The target is a sulfurtransferase from Alphaproteobacteria.

Target sequence: MSLIYADDLAPDAALKCLLEDSSTYLIDVRTKAETIFVGVPQLSNLENGVDLSEKYCLIEWQLFPSMQTNDSFIDELSARLDKWRSHDGVEAADRVLLFLCRSGVRSAYAADVATKMGCNKSYNISGGFEGDVNDGGHRSHLSGWKFTGLPWSQ

Starting minibinder sequence: HLTIPERIFELVKKELPDYSEKALEKIKNFLDSLVNDNKPMFKDEEDIEKKADDIVKFTRENAK

Folding the sequences together gives this model.
Amino acid sequence: MSLIYADDLAPDAALKCLLEDSSTYLIDVRTKAETIFVGVPQLSNLENGVDLSEKYCLIEWQLFPSMQTNDSFIDELSARLDKWRSHDGVEAADRVLLFLCRSGVRSAYAADVATKMGCNKSYNISGGFEGDVNDGGHRSHLSGWKFTGLPWSQ
Amino acid sequence: HLTIPERIFELVKKELPDYSEKALEKIKNFLDSLVNDNKPMFKDEEDIEKKADDIVKFTRENAK
């Protein structure tokens, strides 16, 4: 079973895309619990006073604590796409979407769904926010947004 | 005594008395997964209590 989306991007390439393309959005698909206990990407107070905080949103792929798939995911993403199009006039097929989860698994599925919805420029952020577990059972030592040293807050 | 994740879990259990052991175990496993990789940032006892309240809130909101 193969997932269909534009490509995987390393976290630093994803941040570069956000900085270079004003129509790009970062979509965190983790649970709300993960955002308050682990943290989120910090897109405010970047270099030269750049503030991209409006380019971040949370659309849960699975619901805490059961981790059942969020049946509203497509509807929530569709509503965001409509709002963004009303703001900047960019159609779904032309908009870059960057999907983020804990380790890159949920976000690959989310990017596949977005692609099937017509978002042809949907990318999965490899390693996610925390990255994969190492041999010692610890995250953020091999990959991910935090390991890459990108700004984040808790 | 108890670790911070264990303290949060005990607070959550008090607020969700009608939930099964199986449902509460999923919450416990999440809290245990926070150990040592990304040390949780807790300012004080009030923050711990607030985070426990958030877990209860999310659990109730997502119940069918």
């Amino acid at each position: 079973m193969s997932l269909i989306y534009a490509d995987d991007l390393a976290p630093d390439a994803a941040l570069k895309c956000l900085l270079e393309d004003s129509s790009t959005y970062l979509i965190d698909v983790r649970t709300k619990a993960e955002t308050i206990f682990v943290g989120v990407p910090q897109l405010s107070n970047l270099e030269n006073g750049v503030d991209l905080s409006e380019k971040y949103c949370l659309i849960e792929w699975q619901l805490f604590p059961s981790m059942q798939t969020n049946d509203s995911f497509i509807d929530e993403l569709s509503a965001r796409l409509d709002k963004w199009r009303s703001h900047d006039g960019v159609e779904a097929a032309d908009r870059v979407l960057l999907f983020l989860c804990r380790s890159g698994v949920r976000s690959a599925y989310a990017a596949d769904v977005a692609t099937k919805m017509g978002c042809n420029k949907s990318y999965n952020i490899s390693g996610g926010f925390e990255g994969d577990v190492n041999d010692g059972g610890h995250r953020s030592h091999l990959s991910g947004w935090k390991f890459t040293g990108l700004p984040w807050s808790q | 005594h108890l670790t911070i994740p264990e303290r949060i879990f005990e607070l959550v259990k008090k607020e969700l008395p009608d939930y099964s052991e199986k449902a509460l175990e999923k919450i416990k496993n999440f809290l245990d997964s926070l150990v040592n990789d990304n040390k949780p940032m807790f300012k004080d006892e009030e923050d711990i209590e607030k985070k426990a309240d958030d877990i209860v809130k999310f659990t109730r909101e997502n119940a069918k």

All structures and binding outcomes described here come from computation rather than experiment.

Trial 1 makes the substitution N62H in helix 3 of the binder and scores below the starting design. Like Asn62, the histidine rests against target Leu63 and hydrogen-bonds to the backbone of target Phe64. Elsewhere, binder Asp37 loses its packing against target Arg139. The ring may fit less comfortably than the smaller amide, although the local contacts do not show why.

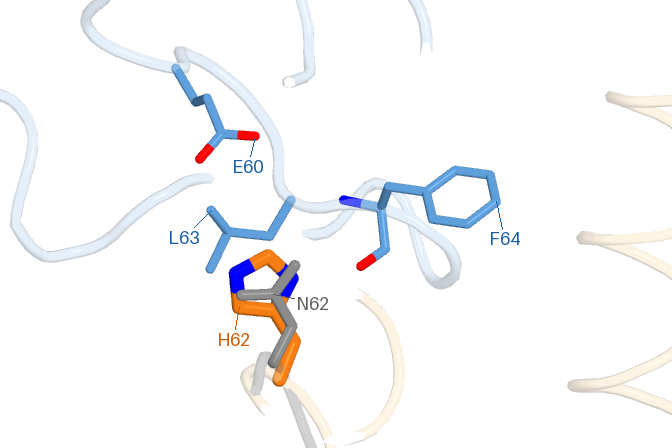
N62H near target Glu60, Leu63 and Phe64, with the old side chain in gray, the new one in orange and target residues in blue. Here and below, any dashes link polar atoms that lie close in one sampled model; the text follows the consensus of the predictions, so the two can differ.

In trial 2, L31E in helix 2 is computed to be strongly unfavorable. Binder Leu31 lies against target Phe37, whereas the glutamate variant cannot be placed on the target with confidence. A plausible cause is the cost of burying a carboxylate beside an aromatic ring.

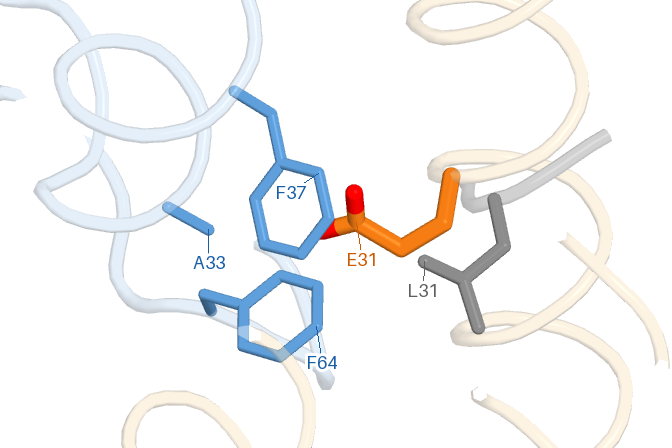
L31E near target Ala33, Phe37 and Phe64, with the variant laid onto the earlier design's pose.

Trial 3, D54L in helix 3, is predicted to be harmless but brings no gain. Aspartate and leucine both contact target Ile36, so a more hydrophobic partner for that residue appears to add little here. The starting design remains the running best.

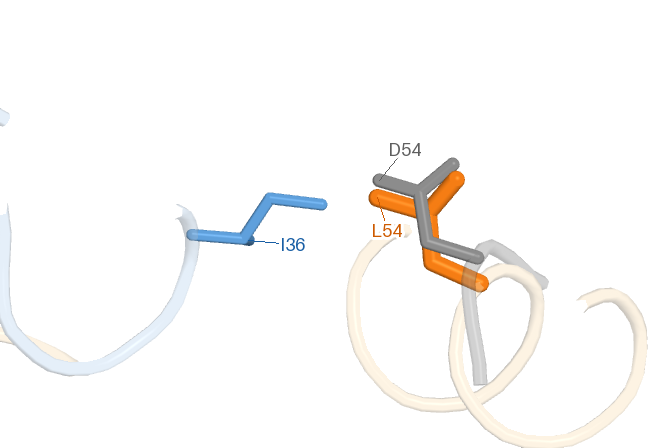
D54L beside target Ile36.

N38H, in trial 4, scores about level with the running best. This helix 2 position of the binder grazes target Lys146 as asparagine and target Ser140 as histidine, while the backbone of binder Met41 gains a hydrogen bond to target Gln154. These peripheral changes seem to matter little, and the substitution is not kept.

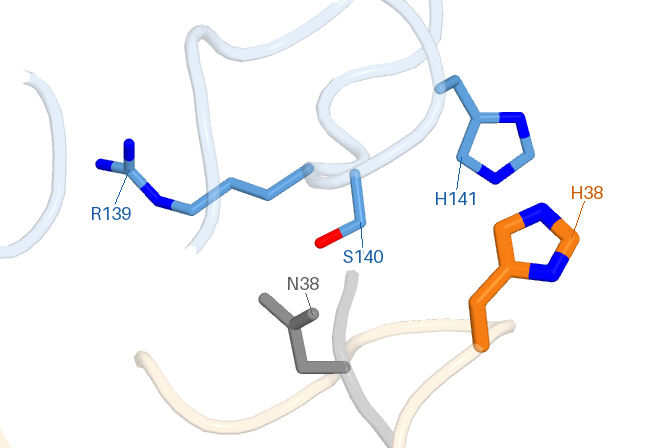
N38H near target Arg139, Ser140 and His141, with the old binder laid onto the new pose.

Trial 5 introduces F58I in helix 3 and scores above the running best. Binder Phe58 contacts target Lys32, Ala33 and Ile36; the isoleucine keeps Lys32 and Ala33 but exchanges Ile36 for target Phe64. A compact, branched side chain may fit better between the target helix and the loop carrying Phe64. F58I is carried forward.

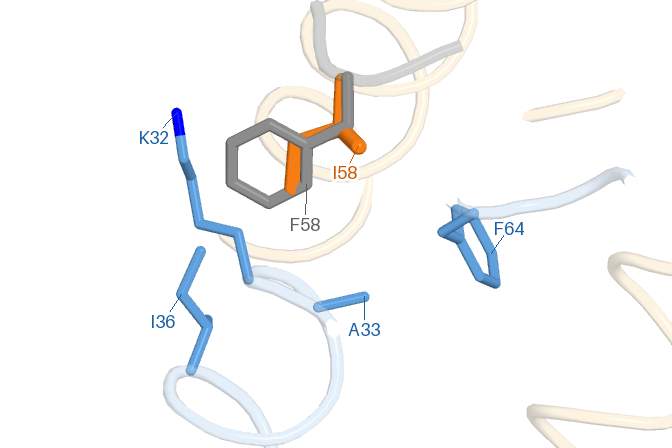
F58I among target Lys32, Ala33, Ile36 and Phe64.

For trial 6, the helix 3 substitution K51L is predicted to be very harmful. Binder Lys51 spans target Ile36 and Phe37, but leucine reaches only Phe37, and the hydrogen bond from binder Ser33 to target Arg102 disappears. Lysine offers a long nonpolar stem with a charged tip that can remain solvated, a combination this site may prefer.

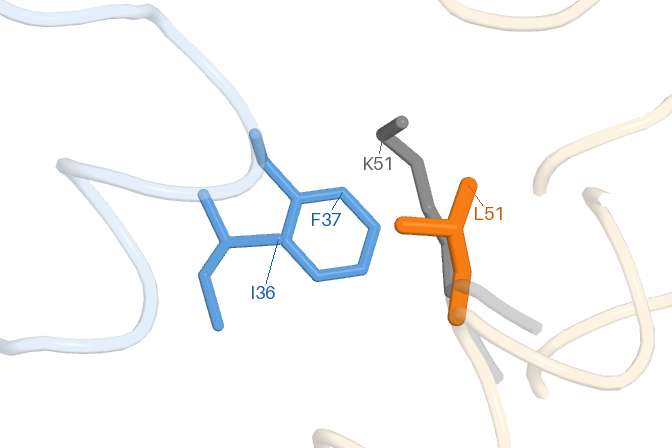
K51L beside target Ile36 and Phe37.

Trial 7 tests V35T in helix 2 and is computed to be neutral. Binder Val35 only skims target His138. The similarly shaped threonine lies loosely near target Glu130, Gly137, His138 and Arg139, and binder Asp37 gains contact with target His138 and His141. The hydroxyl seems tolerated without finding a firm partner, and valine stays.

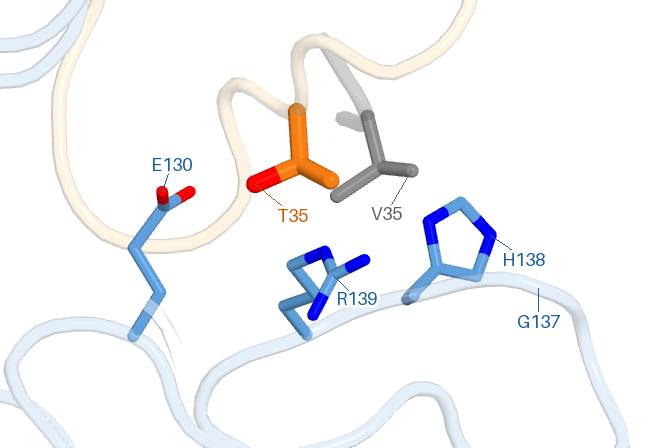
V35T near target Glu130, Gly137, His138 and Arg139.

In trial 8, N36Q, also in helix 2, scores on a par with the running best. Binder Asn36 touches target His138, while the longer glutamine has no persistent partner on the target. That contact therefore appears dispensable, though the substitution is not adopted.

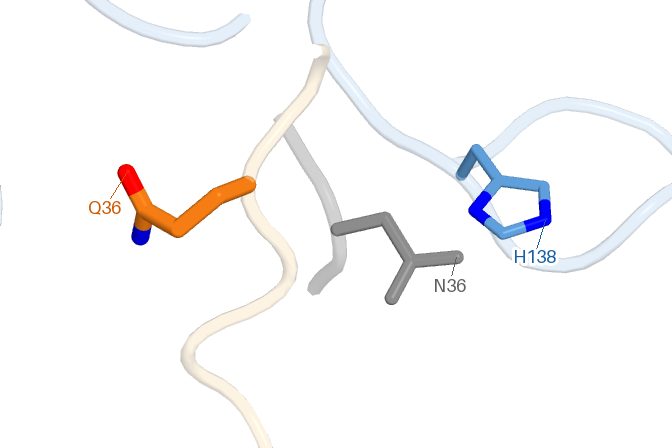
N36Q near target His138.

Trial 9, F30A in helix 2, is computed to be favorable. Binder Phe30 contacts target Ala33, Glu34, Phe37 and Phe64, whereas alanine sits against Phe64 and Pro65, and the binder shifts on the target. Binder Leu31 now reaches target Phe64, and binder Leu34 takes over target Ala33 and Glu34. In exchange, binder Lys26 draws away from target Pro65 and Ser66, and binder Ile27 from target Phe64. Removing the ring probably lets the helix settle so that its leucines fill the space. The design with F58I and F30A becomes the running best.

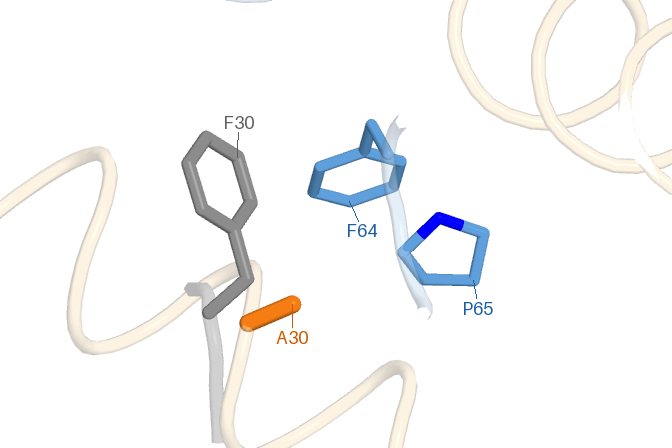
F30A beside target Phe64 and Pro65, with the old binder laid onto the new pose.

With L34V in helix 2, trial 10 scores far below the running best. Valine retains target Glu34 and Phe37 but falls short of target Ala33. Binder Ile55 picks up Ala33 and binder Glu61 forms a salt bridge with target Lys32, yet these do not compensate. Leucine's extra reach is probably needed here, and valine is also less suited to a helix.

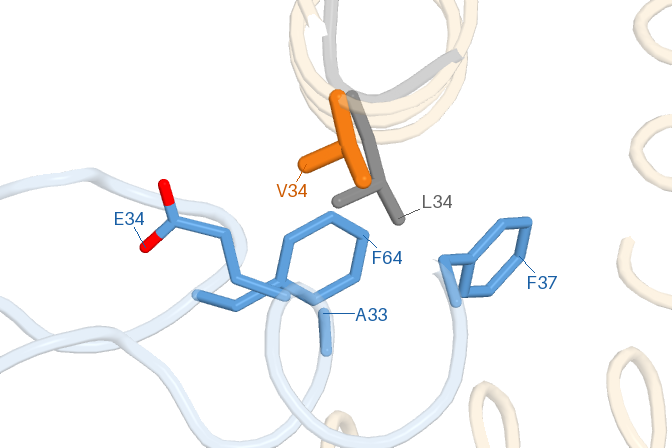
L34V among target Ala33, Glu34, Phe37 and Phe64.

Trial 11 places K26Q in helix 2 and is predicted to make no real difference. Binder Lys26 by now only brushes target Pro65, while glutamine lies against both Pro65 and Ser66. Added contact at this edge apparently counts for little, and lysine is retained.

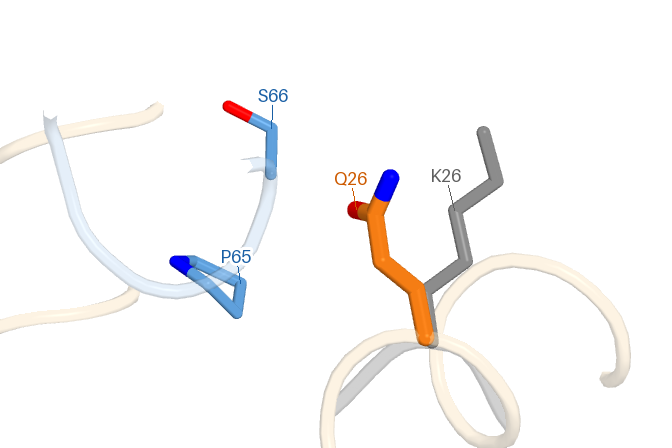
K26Q beside target Pro65 and Ser66.

M41L, the substitution in trial 12, is likewise computed to be neutral. Methionine and leucine at this binder loop position both make only glancing contact with target Gln154, consistent with a minor role at the interface. The running best is unchanged.

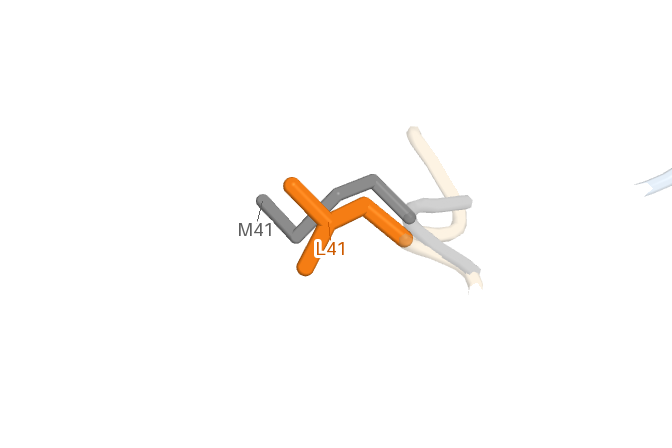
M41L, with no target residue close enough to be drawn.

In trial 13, I55L in helix 3 is predicted to be harmful. Both isomers contact target Phe37 and Phe64, but their surroundings differ. Binder Leu31 moves from target Phe64 to Phe37, binder Asn38 loses target Val38, and binder Pro40 loses target Phe37. New contacts, a backbone hydrogen bond from binder Ser33 to target Arg102 and packing of binder Asp37 against target Arg139, do not make up the difference. The position of the branch seems to influence how the binder seats around the aromatic rings.

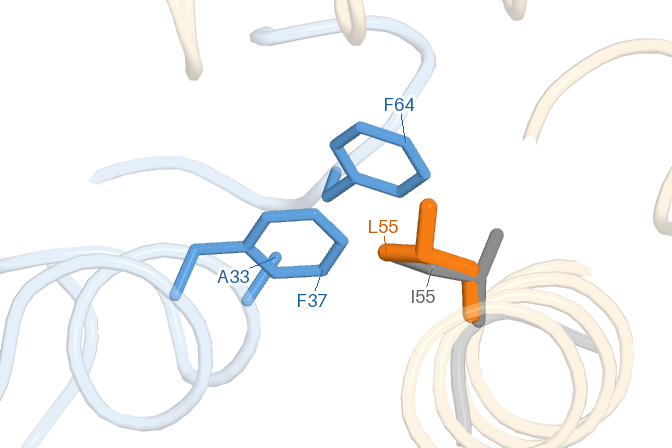
I55L among target Ala33, Phe37 and Phe64.

Trial 14 applies I58F, restoring the original residue in the presence of binder Ala30, and scores below the running best. The ring again contacts target Ile36 in place of Phe64. Binder Asn38 loses target Val38, while binder Met41 gains target Gln154 and the backbone of binder Ser33 hydrogen-bonds to target Arg102. The predicted preference for isoleucine thus holds with either phenylalanine or alanine at binder position 30.

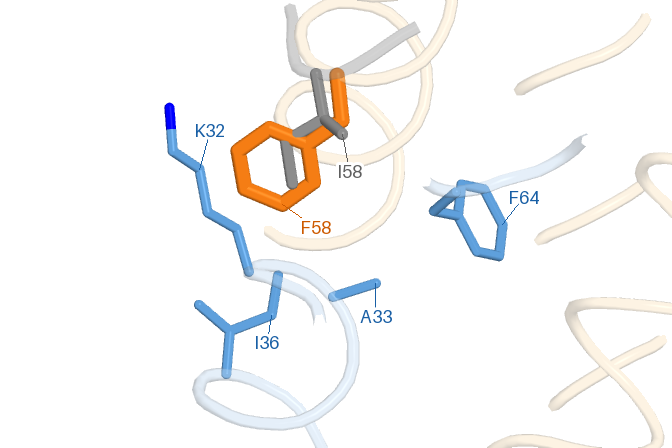
I58F among target Lys32, Ala33, Ile36 and Phe64.

Trial 15, A30V, is computed to be highly unfavorable. Valine keeps target Phe64 but trades Pro65 for Met67. Binder Lys26 returns to target Pro65 and Ser66, and binder Leu31 to target Phe37, resembling the arrangement seen with Phe30. Since both larger residues score below alanine, the helix probably needs a very small side chain here to sit well against the target loop.

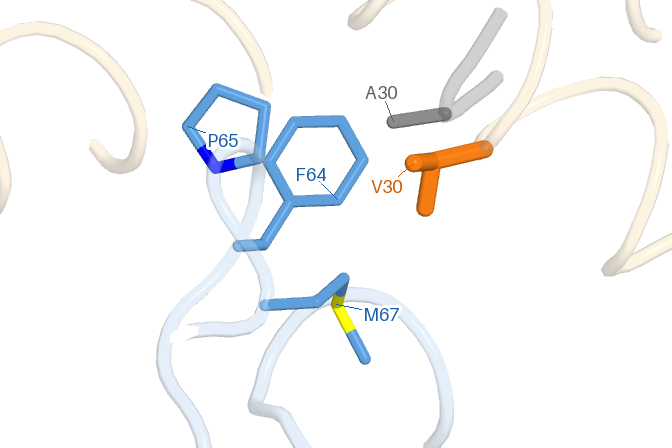
A30V near target Phe64, Pro65 and Met67.

In trial 16, I58M scores far below the running best. Methionine meets the same target residues as isoleucine, Lys32, Ala33 and Phe64, so the contacts do not explain the drop. Taken with the phenylalanine result, it suggests that the site favors isoleucine's compact shape over hydrophobic side chains in general.

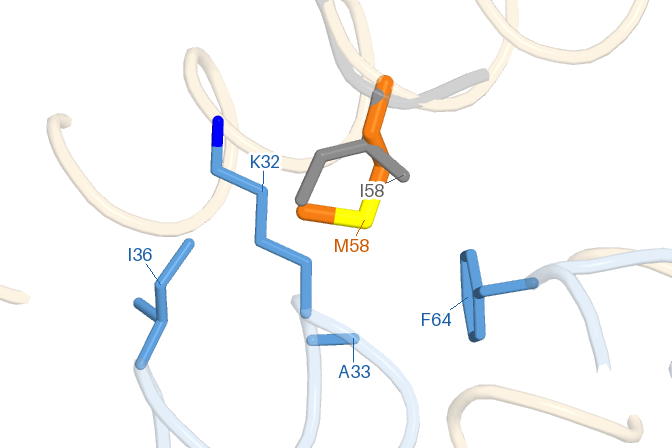
I58M among target Lys32, Ala33, Ile36 and Phe64.

Trial 17 makes I8L in helix 1 and is predicted to be harmless. Either side chain leans against target Phe37, so this position appears less sensitive to branching than binder position 55. With nothing gained, isoleucine stays.

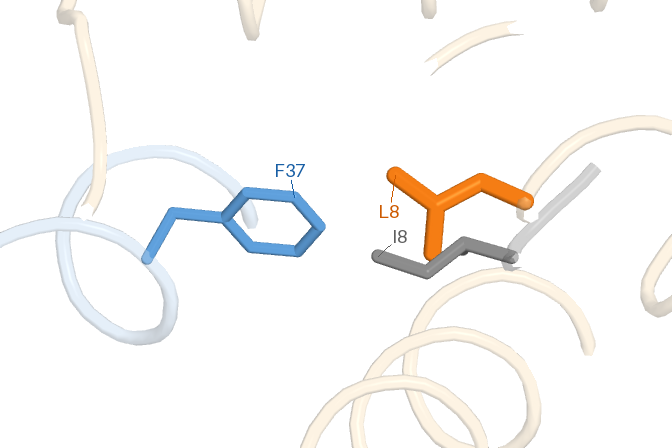
I8L beside target Phe37.

T59I in helix 3, trial 18, scores about the same as the running best. Binder Thr59 contacts target Pro65, and isoleucine adds target Phe64. Binder Leu34 also gains target Phe64, and binder Ile55 gains target Ala33. The extra nonpolar contact yields no predicted benefit, and the substitution is set aside.

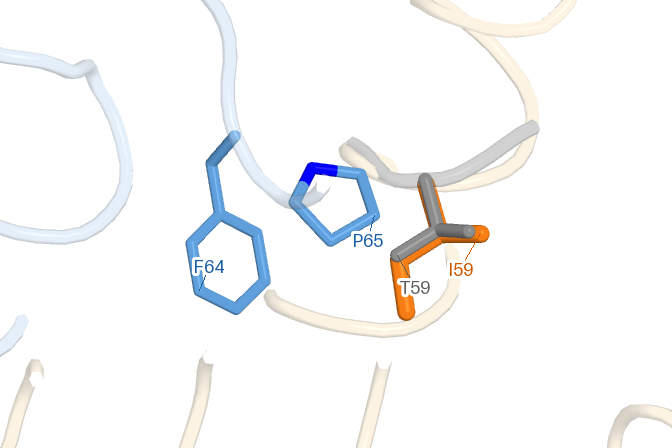
T59I beside target Phe64 and Pro65.

In trial 19, K51M is predicted to be severely harmful. Unlike leucine, methionine preserves the contacts of binder Lys51 with both target Ile36 and Phe37, but binder Pro40 and Phe42 lose Phe37. Reach alone is therefore insufficient. Both replacements remove the charged amine, which may help keep this part of the binder in position, although no partner for it is identified.

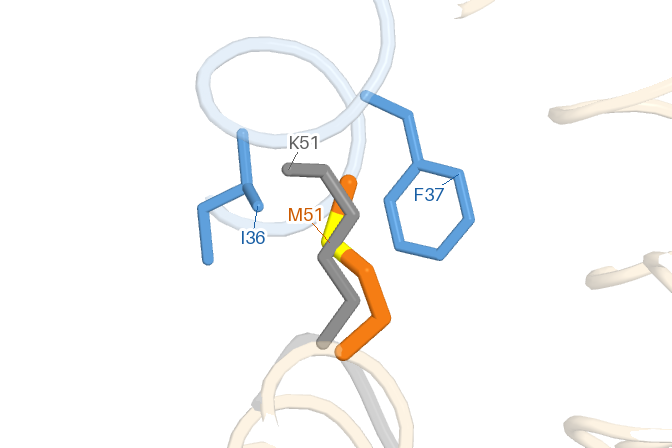
K51M beside target Ile36 and Phe37.

The overall best design is that of trial 9, carrying F30A and F58I. It scores far above the starting design, and its interface is predicted with confidence.

Final sequence: HLTIPERIFELVKKELPDYSEKALEKIKNALDSLVNDNKPMFKDEEDIEKKADDIVKITRENAK

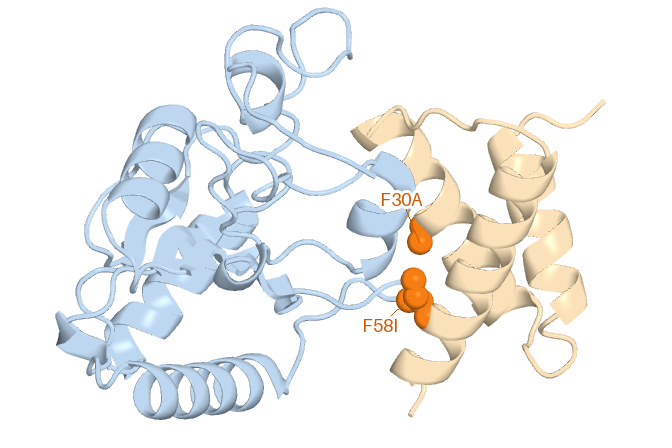
The final complex, with the target in pale blue, the binder in pale orange and the substituted side chains of F30A and F58I as orange spheres.

The predictions favor a binder that fits closely around target Phe37 and Phe64 and covers neighboring Ala33, Ile36 and Pro65. On the binder, this calls for a small alanine at position 30, leucines at 31 and 34, and isoleucines at 55 and 58, with Ile8, Val35, Pro40 and Phe42 completing the surroundings of target Phe37. Binder position 51 favors lysine, long and charged, across target Ile36 and Phe37. Polar contacts flank this patch: binder Asn62, preferred over histidine, hydrogen-bonds to the backbone of target Phe64, and binder Asp37, not itself varied, forms a salt bridge with target Arg102 and a backbone hydrogen bond with target Arg139.

The predictions disfavor added bulk at binder position 30, a negative charge at 31, a shorter side chain at 34, nonpolar replacements at 51, leucine at 55, and phenylalanine or methionine at 58. Binder positions 8, 26, 35, 36, 38, 41, 54 and 59 tolerate the substitutions tried without benefiting from them. For this target, side-chain shape at the hydrophobic center is predicted to matter more than additional contacts around it.